Design review of a minibinder for CheW

The target is the chemotaxis protein CheW from Planctomycetaceae.

Target sequence: MSQSTVKKNPVRGHDHSQMSSELDYENQYVSFWVDNQLLGVPVNSVQEVLNPQSIARTPKSRAEIAGLVNLRGQIVTALDLRRRLGLPPFESEQGSMNVVIRNKNEPFSLLVDEVGDVINVSRDLMKSVPPTLDARWRDVTTGVFRLDDRLFVILNIDAILSF

Starting binder sequence: DIEALRILLRIIEEIIRLLRESYEAFFRRLPEFERILKRIARRAKSKQVRRLARRVTIVMAQIVLQPEISFETYEEALRRVAEDVEEEIAKQ

In silico complex, binder last:
Amino acid sequence: MSQSTVKKNPVRGHDHSQMSSELDYENQYVSFWVDNQLLGVPVNSVQEVLNPQSIARTPKSRAEIAGLVNLRGQIVTALDLRRRLGLPPFESEQGSMNVVIRNKNEPFSLLVDEVGDVINVSRDLMKSVPPTLDARWRDVTTGVFRLDDRLFVILNIDAILSF
Amino acid sequence: DIEALRILLRIIEEIIRLLRESYEAFFRRLPEFERILKRIARRAKSKQVRRLARRVTIVMAQIVLQPEISFETYEEALRRVAEDVEEEIAKQ
């Protein structure tokens, strides 16, 4: 007798046997591309994903700060992930996509080349950061997953924002 | 890709309608939505259309993971995607 045949309409996260399978959804990540590298953050850290936005430059801000974006009245700092990771500038006429994350209840926009799929992968499969990874990457990476044909790098949000 | 964009609008509107009714109503339809959105994200010719499908998918994942967040919050997020879908239709 599975929950599919029992009328269970739970508050999320409470009392189904199917709940153990659904708890594994907490291993879901929003993926995105930066310079052909597949990066990600946990879904629950993401406020919203948006098309390219106009960015107001902020003179004298750190080089990694692209500027400010106005998201329907909310002013959000935009972080240029290519600069943060020491990568070449992004050259796109359409501009960067925005992955708006929460950190300590404050939104920040991560500027990325392109949004990817939502990836569901067990936390148990996460590997430690390879010792050969550049220090700049190593310092902001929580861990990695080895997918079929590439590395999926999980960013540490607090670390990426501490530049 | 006009057909995919119209499908996206219908999915967005259906998600909003189902969530207004109950989380259970939405969750029952989730596999159907995921299948359609994955197909659009993989097969649409336009990069912009594929992006829009992925944005809806992300909101669905958020609803599943954080059902305690208000309906109004999710409705606003979905309507922002719908506005961009409508803008893309107008370009066709």

Nothing here was measured in an experiment; all structures and binding effects are computed predictions.

Trial 1 is A61W/I69A. Binder A61, in helix 3, only grazes target Q28, V43 and V118, and I69 is a loop residue without lasting contact. If tested, this pair should come out far behind the current lead, which is the starting design. W61 rests against target Q28 and V118, but the binder shifts, losing the hydrogen bond from its Q62 to the target's Q47 backbone and the contact of its V64 with target Y25. Tryptophan may be too bulky here.

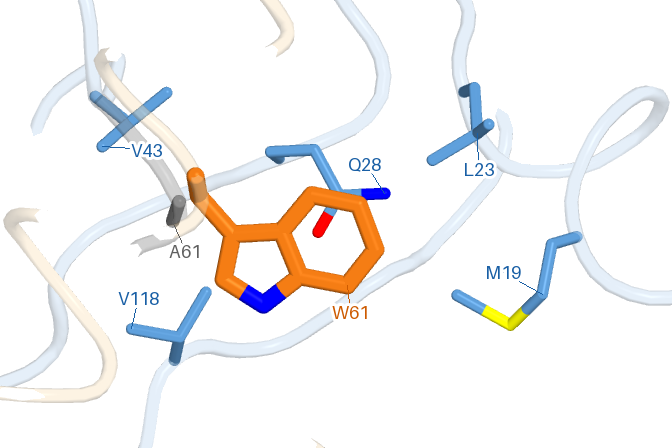
A61W near target Q28, V43 and V118, with the old side chain gray, the new one orange and target residues blue. Here and below, any dashes link polar atoms that lie close in one sampled model; some don't hold up in repeat predictions, and the text doesn't count them.

Trial 2 is R55K/V64L, both in helix 3. Binder R55 lies against target V49 and hydrogen-bonds to its backbone and to N51, while V64 touches target Y25 and bonds through its backbone to R12. The variant is predicted to associate far less readily than the current lead. The pose moves, K55 keeps only the N51 bond, L64 disengages, and binder Q48 loses its bond to target Q94. Lysine probably cannot bridge separate acceptors as arginine does, though either replacement could be responsible.

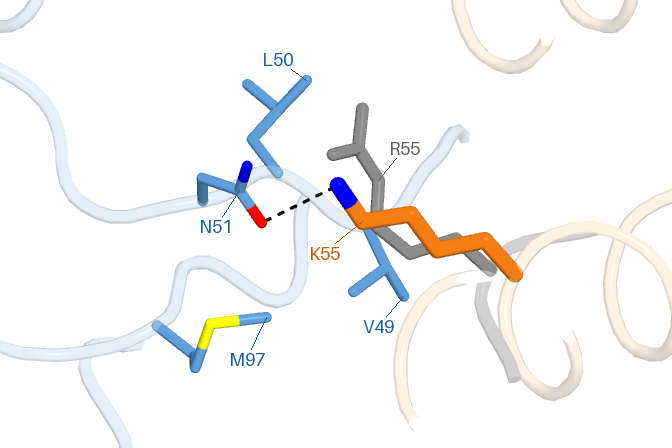
R55K beside target V49, L50, N51 and M97.

Trial 3 is R54K/Q66N. Binder R54 lies across target V115 and G116 and forms a salt bridge with D117; Q66, in a loop, brushes target N44 and R102. The pair is likely a large setback. K54 keeps the salt bridge but leaves V115, and N66 stays peripheral. The binder shifts, trading several contacts, including those with target V118 and Q47, for others. That rearrangement may matter more than either local change.

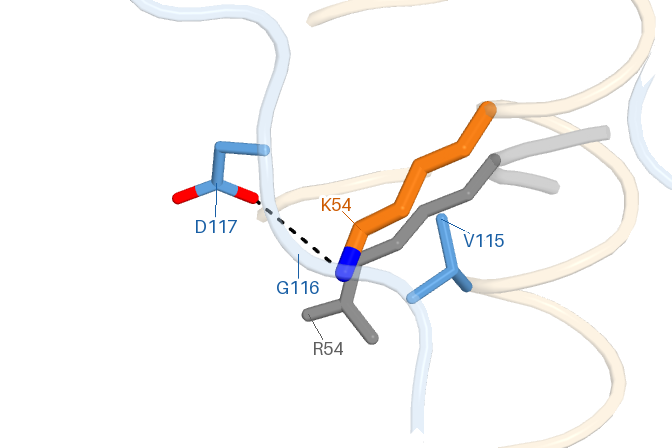
R54K beside target V115, G116 and D117.

Trial 4 is R55H/L65K. It replaces the binder arginine that bonds to target V49 and N51, and a leucine nestled against target Y25, E26 and V43. Next to the current lead, this variant is predicted to bind far worse. No reliable pose emerges, so its contacts cannot be read. Plausibly, histidine lacks the reach and lysine brings charge to a partly hydrophobic patch.

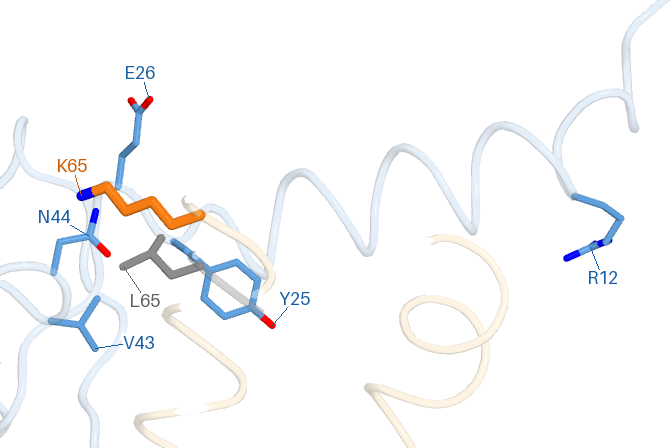
L65K with target Y25, E26, V43 and N44.

Trial 5, R55K/L65I, changes the same binder residues, which face target V49 and N51 and the Y25 patch, respectively. In a test it should finish behind the current lead. I65 keeps target Y25 and V43, and K55 touches V49 and L50 and bonds to N51. However, hydrogen bonds to the target's V49 and Q47 backbones and to Q94 disappear, suggesting that similar side chains can preserve packing yet disturb polar contacts.

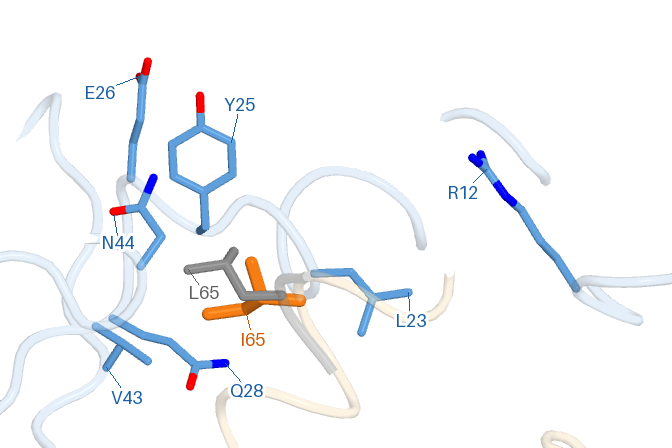
L65I among target Y25, E26, Q28 and V43.

Trial 6 is F27R/R54K. Binder F27, in helix 2, has no stable target contact, and R54 meets target V115, G116 and D117. The model has this variant associating more readily, and it becomes the current lead. In a shifted pose, K54 gives up the D117 salt bridge but hydrogen-bonds to the V115 backbone while still covering V115 and G116. R27 stays off the target. Since R54K also appeared in trial 3, the accompanying replacement seems to matter, and lysine alone cannot take the credit.

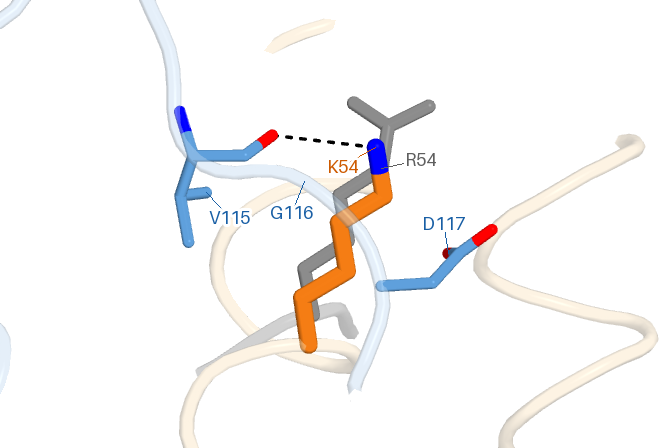
R54K along target V115, G116 and D117.

Trial 7 is A61K/I69L. In the current lead, binder A61 sits against target V118 and I69 skims V6. The pair is likely a setback. K61 hydrogen-bonds to target Q28 and binder K54 regains the D117 salt bridge, but binder I58 loses target V49 and Q66 loses N44. L69 remains marginal. The added polar contacts apparently do not repay the lost packing.

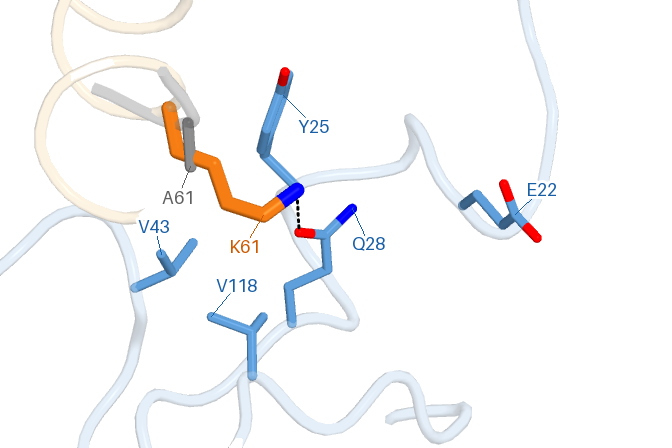
A61K near target Y25, Q28, V43 and V118.

Trial 8 is Y23P/F71L. Binder Y23 touches target K7 and K8, and F71 touches V6, all near the target's N-terminus. The variant is expected to bind about as well as the current lead, which is kept. The pose moves and neither new residue holds a contact. These aromatic contacts therefore seem to contribute little, although proline remains a risk in a helix.

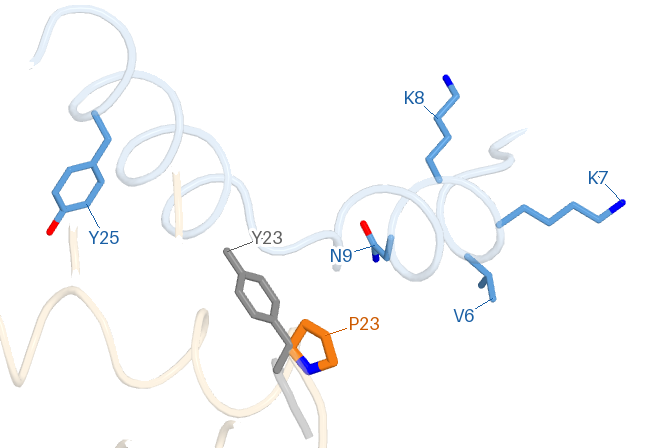
Y23P near target V6, K7, K8 and N9.

Trial 9 is A61G/L65K. Binder A61 contacts target V118, and L65 covers Y25, V43 and N44. If tested, the pair should fall far behind the current lead. G61 loses V118, and K65 keeps V43 and N44 but loses Y25. Both replacements remove hydrophobic surface and glycine can loosen a helix, so either could account for the result.

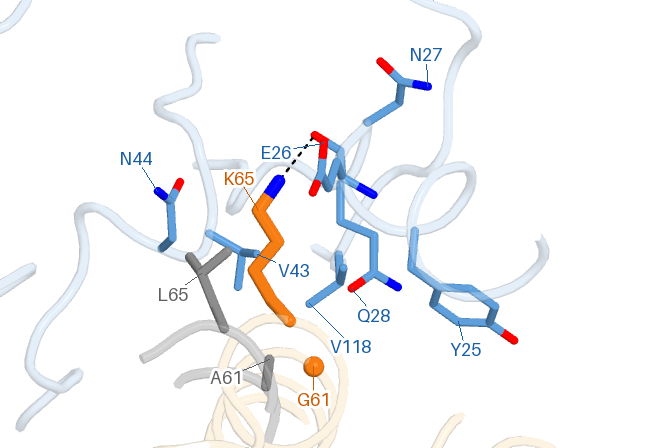
L65K and A61G with target Y25, V43, N44 and V118.

Trial 10 is K54V/S70V. Binder K54 lies along target V115 and G116 and bonds to the V115 backbone; S70 is a loop residue with no regular contact. Association is predicted to be far weaker than for the current lead. V54 hardly reaches the strand and V70 adds no contact. The binder shifts toward target Y25, while its R51 leaves V115 and its Q66 leaves N44. Valine probably lacks the length and polar tip that suit position 54.

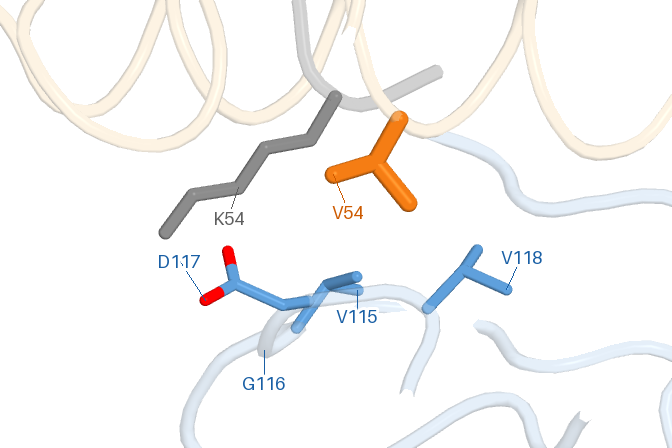
K54V beside target V115, G116, D117 and V118.

Trial 11 is R51K/E83A. Binder R51 rests on target M97, E114 and V115 and forms a salt bridge with E114, while E83, in helix 4, forms one with target R72. This is likely a large setback. K51 keeps the packing but loses the salt bridge despite its charge, and A83 makes no contact. Losing these charge pairs is the probable cause, with arginine's broad tip perhaps better placed for E114.

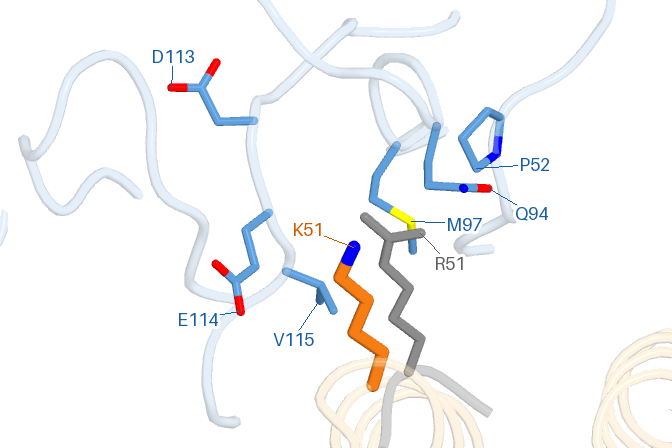
R51K among target M97, E114 and V115.

Trial 12 is Q62I/R80Q. Binder Q62 hydrogen-bonds to the backbones of target V46 and Q47. Binder R80 forms a salt bridge with target E48 but also presses against the like-charged R72. Predicted binding is about equal to that of the current lead, which stays. In a shifted pose, I62 touches V46, Q80 makes only glancing contact, binder A77 meets E48, and binder E83 loses R72. New packing and relief of repulsion may offset the lost polar bonds.

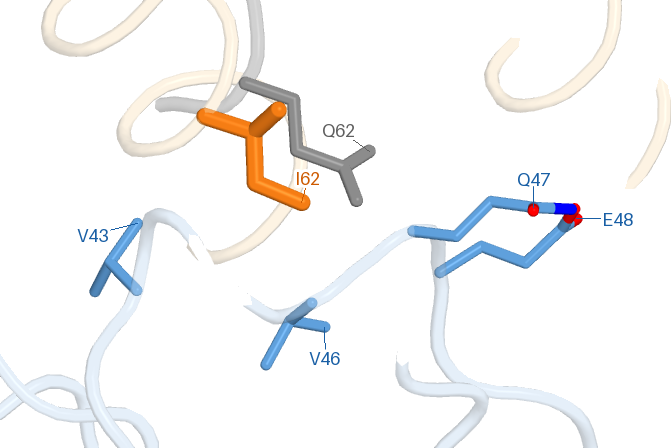
Q62I beside target V43, V46, Q47 and E48.

Trial 13 is R55Q/L65M. Binder R55 spans target V49, L50 and N51, and L65 covers Y25, V43 and N44. If tested, the pair should trail the current lead. M65 retains Y25 and V43, and binder E76 gains a salt bridge with target R72. Q55 still bonds to N51, but the bonds to the V49 backbone and from binder Q48 to target Q94 are lost. The resemblance to trials 2 and 5 points toward position 55.

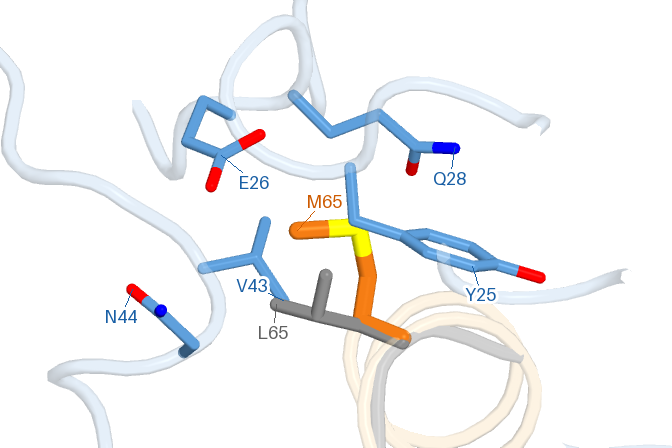
L65M near target Y25, Q28, V43 and N44, with the old binder laid onto the new pose.

Trial 14 is R55L/T57W. Binder R55 bonds to target V49 and N51, and T57 only skims V118. The variant is modelled to associate less readily than the current lead. W57 lies against target D117 and V118, and L55 touches V49 but cannot hydrogen-bond through its side chain. Binder D84 picks up target N51, while the links to target Q94 and from binder E83 to R72 disappear. Extra hydrophobic contact seems a poor exchange for the arginine's bonds.

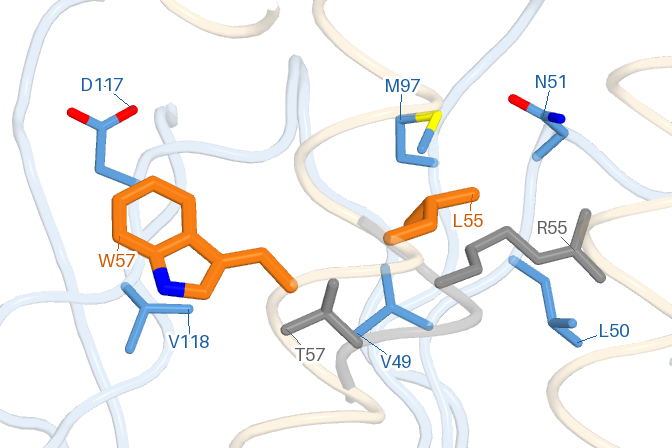
R55L and T57W with target V49, N51, D117 and V118.

Trial 15 is L9R/A77I. Neither binder L9, in helix 1, nor A77, in helix 4, touches the target consistently. The pair is likely an improvement and becomes the current lead. I77 reaches target E48, presumably lying against the carbon portion of its side chain, and existing contacts are preserved. That added packing is the visible explanation, although R9, which makes no contact, could act indirectly.

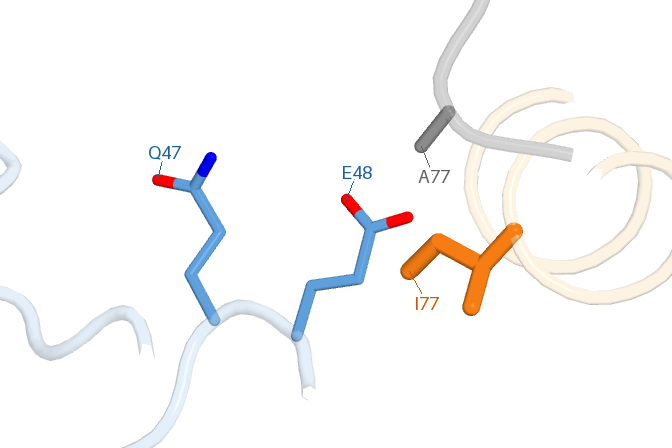
A77I beside target Q47 and E48.

Trial 16 is P31D/K47R. Binder P31 is away from the target, and K47 leans on target E114. The variant is predicted to bind about as well as the current lead, so it is not carried forward. R47 forms a salt bridge with E114, D31 makes no contact, and a shift takes binder Y23 off target R12. With binder R51 already paired to E114, another partner may add little.

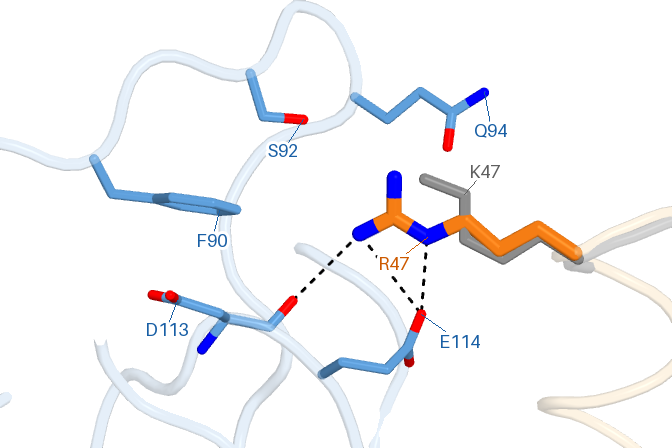
K47R near target Q94, D113 and E114.

Trial 17 is R80Q/E83P. Binder R80 forms a salt bridge with target E48 and touches R72, which pairs with binder E83. If tested, this variant should come out behind the current lead. Q80 keeps only the R72 contact, P83 has none, and the shifted binder's K47 leaves target E114. Trial 12 lost the same salt bridges without a net penalty, so proline disrupting helix 4, or the absence of compensating packing, may explain the difference.

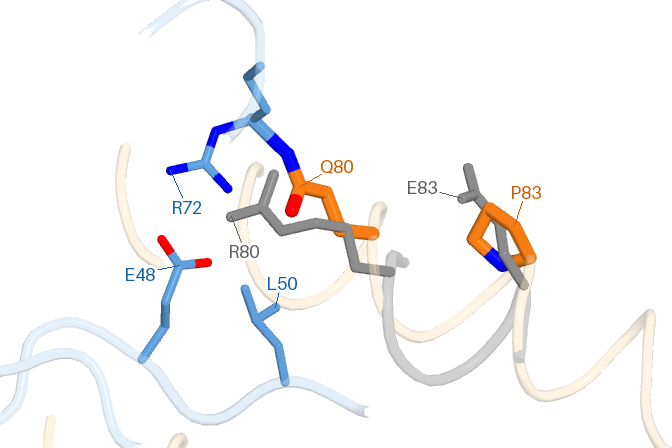
R80Q and E83P near target E48, L50 and R72.

The best design overall comes from trial 15 and carries L9R/F27R/R54K/A77I. It is predicted to bind far better than the starting design, with a confidently modelled interface.

Final sequence: DIEALRILRRIIEEIIRLLRESYEAFRRRLPEFERILKRIARRAKSKQVRRLAKRVTIVMAQIVLQPEISFETYEEILRRVAEDVEEEIAKQ

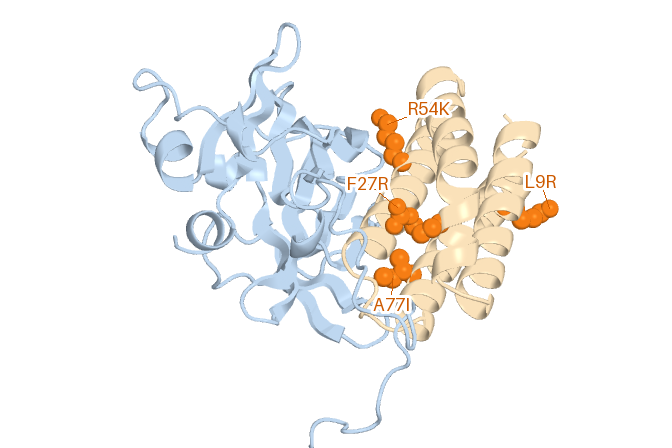
The final complex, with the target pale blue, the binder pale orange and side chains that differ from the start as orange spheres.

The predictions favor a binder whose helix 3 lies along the target's strands, with a hydrophobic center and long basic side chains beside it. Every trial changed two positions, so individual preferences remain inferences. In the center, they favor keeping binder I58 against target V30, V49 and V118, a small alanine at 61 against V43 and V118, and leucine at 65 against V43. Alongside, they favor arginine at 51 for target E114, arginine at 55 for the V49 backbone and N51, and a long side chain with a donor tip, such as lysine, at 54 for V115. Binder Q62 bonds to the target's V46 and Q47 backbones, though isoleucine is tolerated together with R80Q.

On helix 4, the favored arrangement is isoleucine at 77 against target E48, with R80 and E83 pairing with target E48 and R72. Contacts with the target's N-terminal segment vary between poses and look less dependable. The predictions argue against replacing R55, putting tryptophan, lysine or glycine at 61, adding charge at 65, shortening 54 to valine, or placing proline at 83. New contacts seem most useful when they leave the existing ones in place.